Interviewer: The target is a thioredoxin-like fold domain-containing protein from Ignavibacterium, and the binder is a nanobody.

Target sequence: MDLTLIVKDNCDACLRVEKALIKLADKRKEIILTVVNIKDLPQPKTQICPALFVNQELYSYGDFNEDKLIAYLQKQYDNGACKNAVYKSN

Starting nanobody: QVQLVESGGGLVQPGGRLRLSCAASGFTSTNVLMQWYRQSPGTERELVAAIFSLNGRIDYGDSVKGRFTISRDNAKTTVYLEMNSLKPEDTATYYCSAVVRLTEYWGRGTQVTVSS

Folding the sequences together gives this model.
């Protein structure tokens, strides 16, 4: 599961969310986290940060609830990843 | 191809009201953040209101809170901005925006002028 977090400079909520997501991704190997600063994007930028995308679909902005995110990720896994889940086994 | 078409702008007296519409088409995602921004000459675009389809979350800019209401047609991707108690400071071009799959799309804008 690909998580992309869009952040901006001077953003306290961005720092909180990034730290929480790094910690989550360290615990869960199925999560691939990419953090991108909005200034480094080549196309029109959202002004709402932080913005969290799960498999390229917008999931949330601002602070997030970790338990709700985990439940959402499980639903996304069950719905869309069955055919290609082979790459997640160890 | 995503298209956003704003309508409903015009000239109105202070204390008046307007309703803006944004007709959106061309995307299939259910996770869409629809937004209204405004811009006056010589300023940066400012967030007015946002509505997120996944969970129904709504946000307003501080300068419009309590006066403006964002809403959405449950059956379609049309978004409305109900503007009440309009002030000369609300004069701007109002833009509809959609965030879909890491991309932000913009309409061409509709002019709102509040003048006595």
């Amino acid at each position: 599961m690909d998580l992309t977090l869009i952040v901006k400079d001077n953003c306290d909520a961005c720092l909180r969310v990034e730290k929480a997501l790094i910690k989550l991704a360290d615990k869960r190997k199925e999560i691939i986290l990419t953090v991108v600063n909005i200034k480094d994007l080549p196309q029109p930028k959202t002004q709402i940060c932080p913005a969290l995308f799960v498999n390229q679909e917008l999931y949330s902005y601002g602070d997030f609830n970790e338990d709700k995110l985990i439940a959402y990720l499980q639903k996304q896994y069950d719905n869309g990843a069955c055919k290609n889940a082979v790459y997640k086994s160890n | 191809q995503v298209q956003l078409v704003e309508s409903g702008g015009g000239l109105v007296q202070p204390g008046g009201r307007l309703r803006l519409s944004c007709a959106a088409s061309g995307f299939t995602s259910t996770n869409v953040l629809m937004q209204w921004y405004r811009q006056s000459p010589g300023t940066e675009r400012e967030l007015v209101a946002a509505i997120f389809s996944l969970n129904g979350r709504i946000d307003y800019g501080d300068s419009v809170k309590g006066r403006f209401t964002i809403s959405r047609d449950n059956a379609k991707t049309t978004v409305y901005l109900e503007m009440n108690s309009l002030k000369p400071e609300d004069t701007a071009t109002y833009y509809c925006s959609a965030v879909v799959r890491l991309t932000e799309y913009w309409g061409r804008g509709t002019q709102v002028t509040v003048s006595s």

Where do they meet?

Designer: Mainly on the target's strand residues Phe53 and Glu57 to Tyr61, and a loop containing Thr46 to Ile48. Numbering is sequential along each chain, rather than an antibody scheme. All structures and binding outcomes here are computed, not measured.

Interviewer: What does the CDR1 replacement L33I do?

Designer: It is predicted to destabilize the complex greatly. The binder's Leu33 rests against the target's Leu58 and Tyr61, and with isoleucine no reliable pose emerges. Both are hydrophobic, so branching closer to the backbone may spoil the fit.

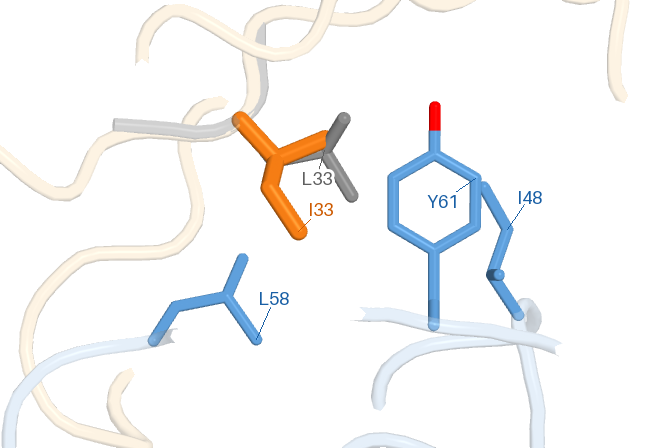
L33I overlaid on the earlier pose near Leu58 and Tyr61, with the old side chain gray, the new one orange and target residues blue. In every panel, a dashed line is a polar contact in that particular model; the text counts only contacts that most of the models share.

Interviewer: And F52L+R57S+R101G?

Designer: Predicted affinity decreases sharply, and the pose is uncertain. In CDR2, Phe52 lies against the target's Leu58, Tyr59 and Tyr61, while Arg57 leans on Tyr61 and hydrogen-bonds to its backbone. In CDR3, Arg101 forms a salt bridge with the target's Glu57. All three side chains shrink, so the blame cannot be divided.

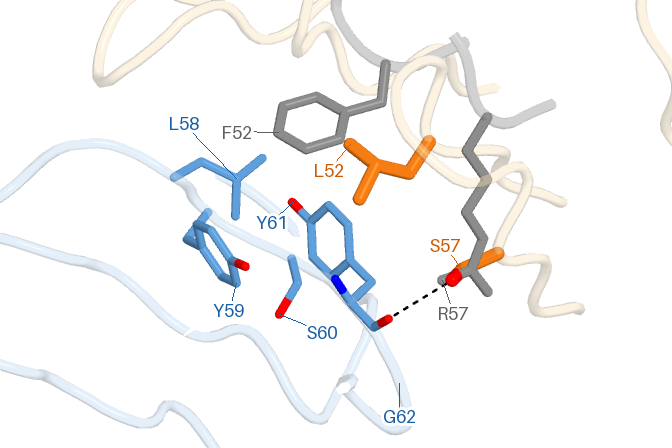
F52L and R57S beside the target's Leu58, Tyr59 and Tyr61.

Interviewer: What about E104L, in CDR3?

Designer: It is predicted to boost binding, and becomes the baseline. Glu104 touches the target's Thr46 and hydrogen-bonds to its backbone; leucine instead settles against Pro44 and Lys45. A proline ring and the carbon chain of a lysine plausibly suit a nonpolar neighbor.

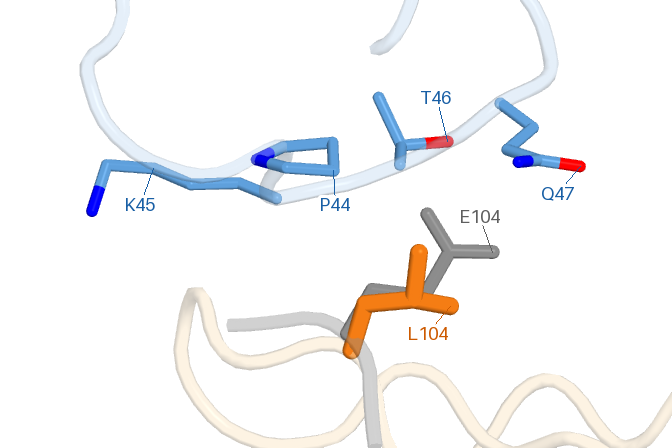
E104L with the target's Pro44, Lys45 and Thr46.

Interviewer: From there, L102M+T103E+L104I?

Designer: Predicted affinity is essentially unchanged, so the baseline stays. Met102 keeps leucine's contacts with the target's Phe53 and Gln56 and adds Thr4. Glu103 forms a salt bridge with Lys45, where threonine has no lasting partner, and Ile104 trades Pro44 for Thr46. New contacts need not bring a net gain.

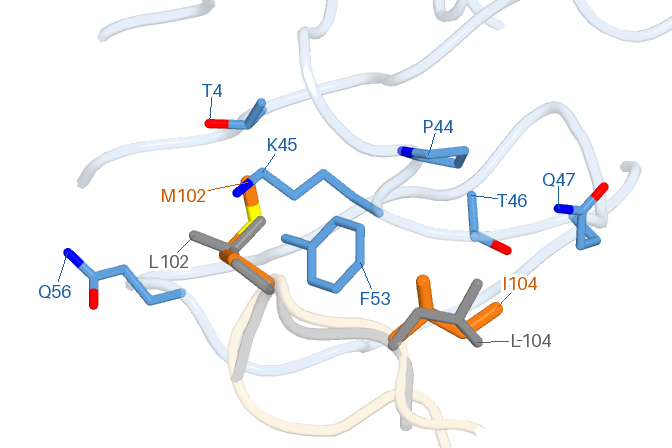
L102M and L104I near the target's Lys45, Thr46, Phe53 and Gln56.

Interviewer: How does R57L fare?

Designer: The predicted effect is strongly negative, with no dependable pose. Leucine might cover some of the target's Tyr61 ring, but its side chain cannot make arginine's hydrogen bond to the backbone there, which may be the costly loss.

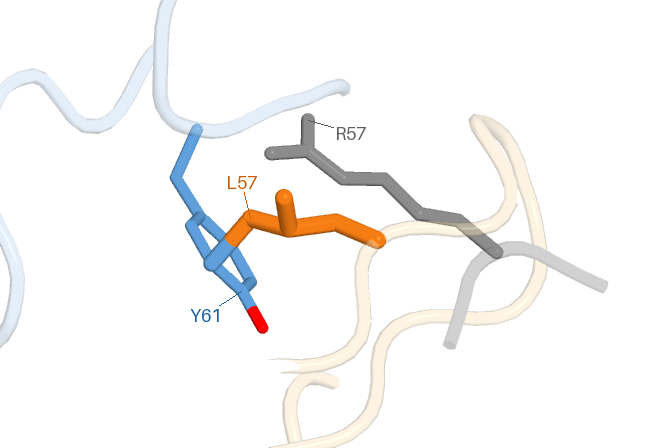
R57L next to the target's Tyr61.

Interviewer: What happens with L104Y?

Designer: This is predicted to stabilize the complex, and is carried forward. Where leucine touches the target's Pro44 and Lys45, tyrosine reaches Ile38, Leu41, Gln43 and Gln47, with a backbone hydrogen bond to Gln43. The binder's Gln35 and Ser97 also gain hydrogen bonds to Gln47. The larger ring seems to suit this mixed hydrophobic and polar patch.

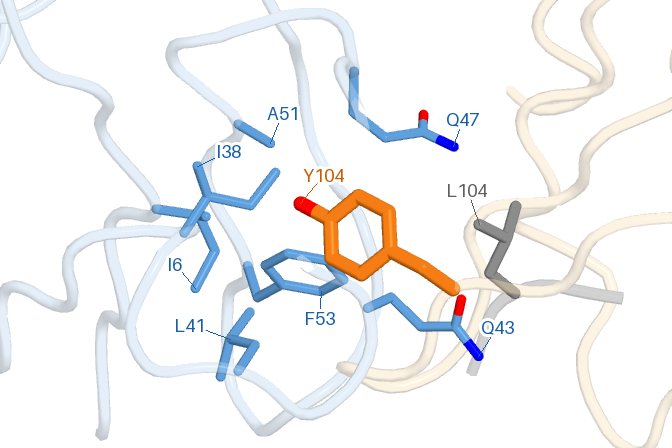
L104Y among the target's Ile38, Leu41, Gln43 and Gln47.

Interviewer: And N31H, in CDR1?

Designer: It is expected to hurt considerably. Asn31 hydrogen-bonds to the backbone of the target's Leu58, whereas histidine here only grazes Glu57. The binder's framework Tyr37 also loses contact with Gln47, suggesting a wider shift.

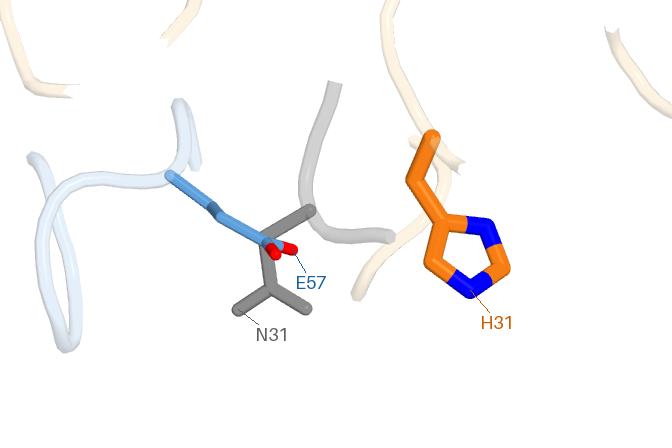
N31H near the target's Glu57, with the old binder overlaid on the new pose.

Interviewer: What of Q35L+L102R+Y104L?

Designer: The variant is predicted to diminish binding severely, and its placement is unresolved. Leu35 cannot make glutamine's hydrogen bond to the target's Gln47, Arg102 brings charge to leucine's spot by Thr4 and Phe53, and position 104 gives up its ring. Any of these could contribute.

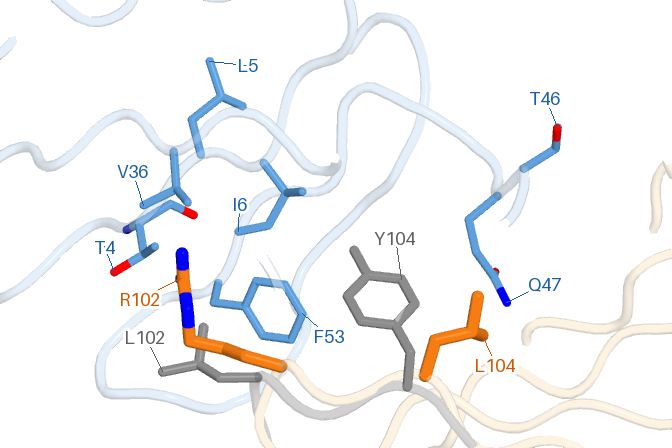
L102R and Y104L overlaid on the earlier pose, near the target's Thr4, Gln47 and Phe53.

Interviewer: How about D59E, in CDR2?

Designer: Predicted affinity decreases. Asp59 hydrogen-bonds to the target's Tyr61, while glutamate merely rests against it. The charge is the same, so the extra carbon probably misplaces the carboxylate.

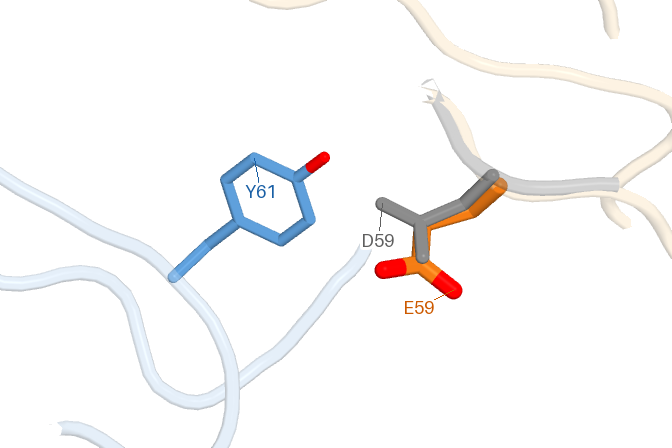
D59E beside the target's Tyr61.

Interviewer: And L33R+L54V+R57E?

Designer: A large negative effect is predicted, without a trustworthy pose. Arg33 puts charge where leucine meets the target's Leu58 and Tyr61, Val54 shortens the side chain touching Tyr59, and position 57 reverses its charge. Their separate effects are unknown.

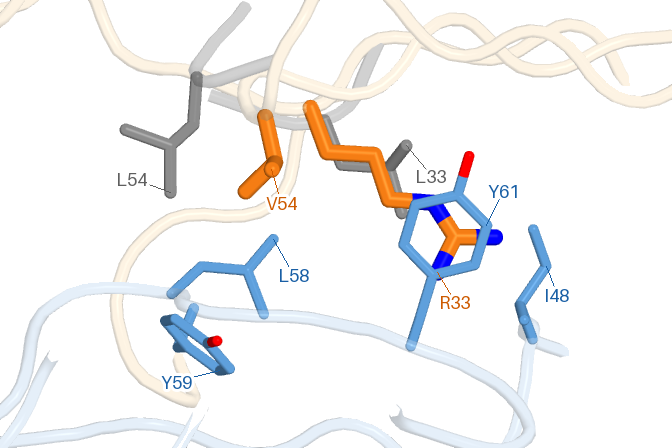
L33R and L54V overlaid on the earlier pose, by the target's Leu58, Tyr59 and Tyr61.

Interviewer: What does F52V do?

Designer: It is predicted to destabilize the complex badly, and no clear binding mode appears. Valine is probably too small to span the target's Leu58, Tyr59 and Tyr61 as phenylalanine does.

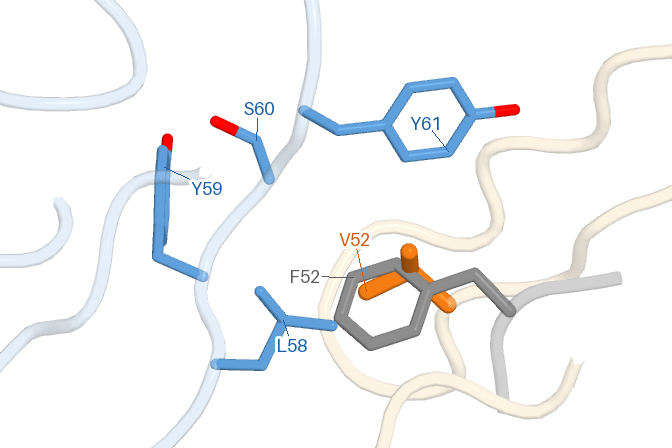
F52V facing the target's Leu58, Tyr59 and Tyr61.

Interviewer: And F52Y+L102Y+Y104R?

Designer: Together they are expected to hurt greatly, leaving the pose undetermined. Position 52 gains a hydroxyl, position 102 gains bulk near the target's Phe53, and a charge replaces the ring against Ile38 and Leu41. Each might disturb a nonpolar contact, but none is isolated.

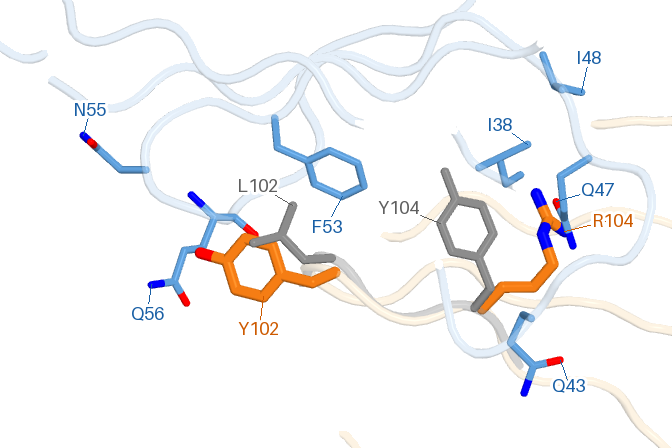
Y104R and L102Y overlaid on the earlier pose, near the target's Ile38, Gln47, Phe53 and Gln56.

Interviewer: What about F52W?

Designer: Predicted affinity decreases steeply, with no credible pose. Tryptophan is aromatic but larger than phenylalanine. Taken with valine, this suggests that the surface around the target's Leu58, Tyr59 and Tyr61 selects for a particular size and shape.

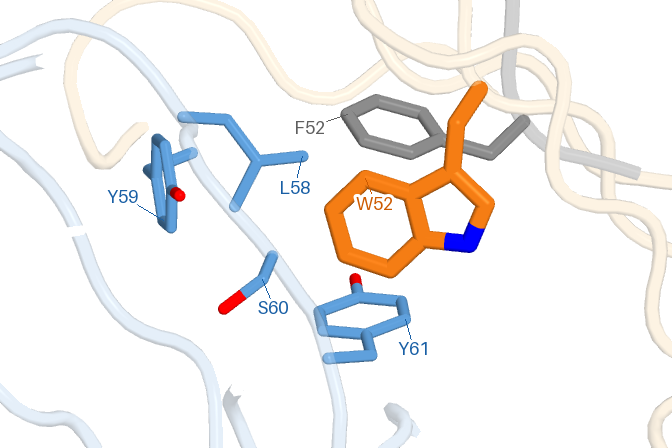
F52W with the target's Leu58, Tyr59 and Tyr61.

Interviewer: How does L102W come out?

Designer: The predicted effect is heavily negative. Tryptophan keeps the target's Thr4 and Gln56 but exchanges Phe53 for Ile6. The binder's Gln35, Tyr37 and Ser97 all lose Gln47, although Tyr37 gains a hydrogen bond to the Thr46 backbone. The bulk apparently disturbs the neighboring contacts.

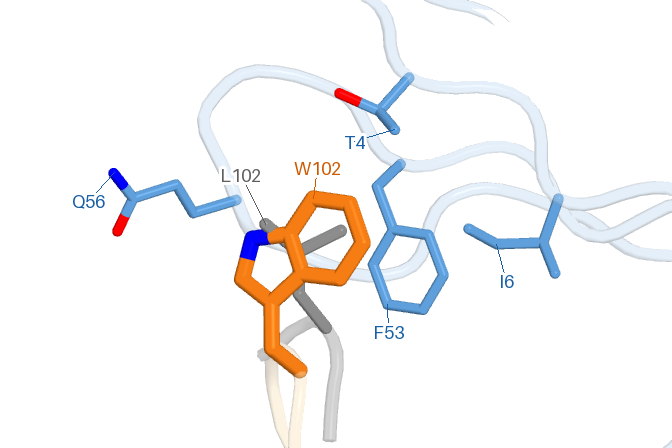
L102W near the target's Thr4, Ile6, Phe53 and Gln56.

Interviewer: And L102R by itself?

Designer: It is predicted to diminish binding markedly, and the binder finds no convincing position. Leucine sits against the target's Thr4, Phe53 and Gln56, an uncharged patch that probably offers little to a long, charged side chain.

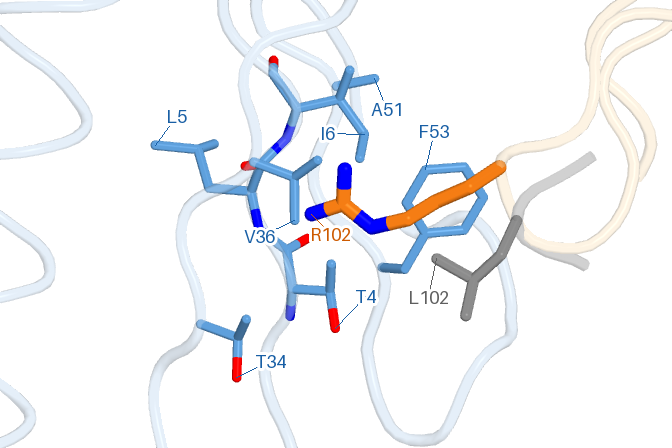
L102R overlaid on the earlier pose, by the target's Thr4, Ile6 and Phe53.

Interviewer: What follows from N31D+R57V+D59W?

Designer: Predicted affinity decreases greatly, with the pose in doubt. All three original side chains make hydrogen bonds: Asn31 to the target's Leu58 backbone, and Arg57 and Asp59 to Tyr61. Aspartate at 31 may also repel the target's Glu57, though no single cause can be assigned.

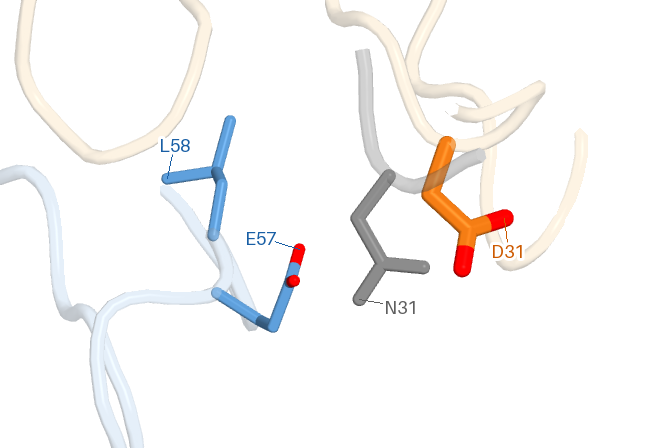
N31D overlaid on the earlier pose, beside the target's Glu57 and Leu58.

Interviewer: And N31H+L54F+T103N?

Designer: This combination is expected to help, and becomes the baseline. His31 now keeps the hydrogen bond to the target's Leu58 backbone and lies against Glu57, as does the binder's Arg101. Phe54 retains leucine's contact with Tyr59 and adds the target's Tyr72. Position 103 still has no stable partner. The added aromatic contact is a plausible contributor, but no variant isolates it. Since N31H alone is predicted to hurt, its effect seems to depend on its companions.

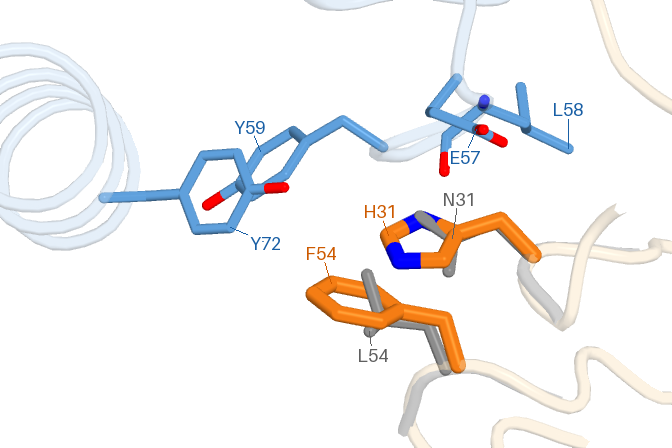
N31H and L54F with the target's Glu57, Leu58, Tyr59 and Tyr72.

Interviewer: What about L33F+V99I+L102F?

Designer: They are predicted to destabilize the complex substantially, and no firm pose results. All three enlarge hydrophobic side chains around the target's Phe53 and Leu58, both of which the binder's Val99 touches. Crowding is a reasonable guess.

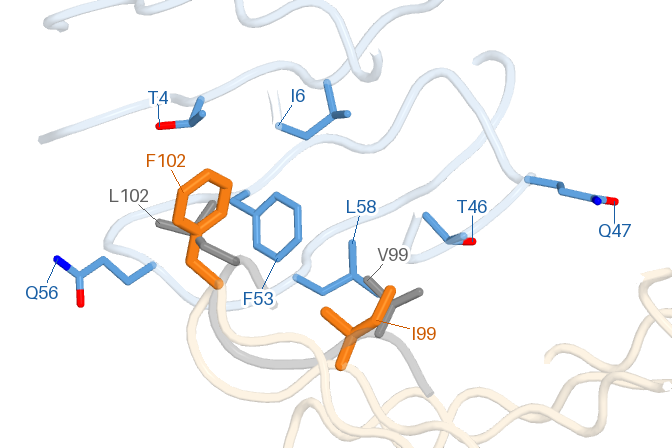
L102F and V99I near the target's Thr4, Phe53, Gln56 and Leu58.

Interviewer: Which design is best overall?

Designer: The one carrying N31H+L54F+T103N+E104Y. Its predicted binding is far better than the starting nanobody's, though the modelled interface is only moderately confident.

Final sequence: QVQLVESGGGLVQPGGRLRLSCAASGFTSTHVLMQWYRQSPGTERELVAAIFSFNGRIDYGDSVKGRFTISRDNAKTTVYLEMNSLKPEDTATYYCSAVVRLNYYWGRGTQVTVSS

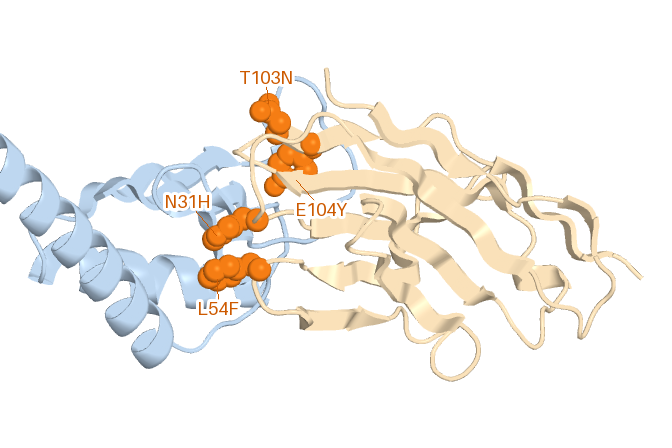
The final complex, with the target pale blue, the binder pale orange and side chains that differ from the start as orange spheres.

Interviewer: So what does this target want from a binder?

Designer: The predictions favor closely fitted hydrophobic side chains on its strands: the binder's Leu33 and Phe52 against Leu58 and Tyr61, and Val99 and Leu102 against Phe53. Methionine at 102 appears tolerable, at least in combination. They favor tyrosine at 104, reaching the target's Ile38 and Leu41, and possibly phenylalanine at 54, bridging Tyr59 and Tyr72.

Polar partners complete the modelled interface: the binder's Arg57 and Asp59 for Tyr61, Gln35 and Ser97 for Gln47, Arg101 for Glu57, and a side chain at 31 that hydrogen-bonds to the Leu58 backbone. The predictions argue against resizing Phe52, changing the branching of Leu33, putting a large ring or arginine at 102, and giving up either hydrogen bond to the target's Tyr61.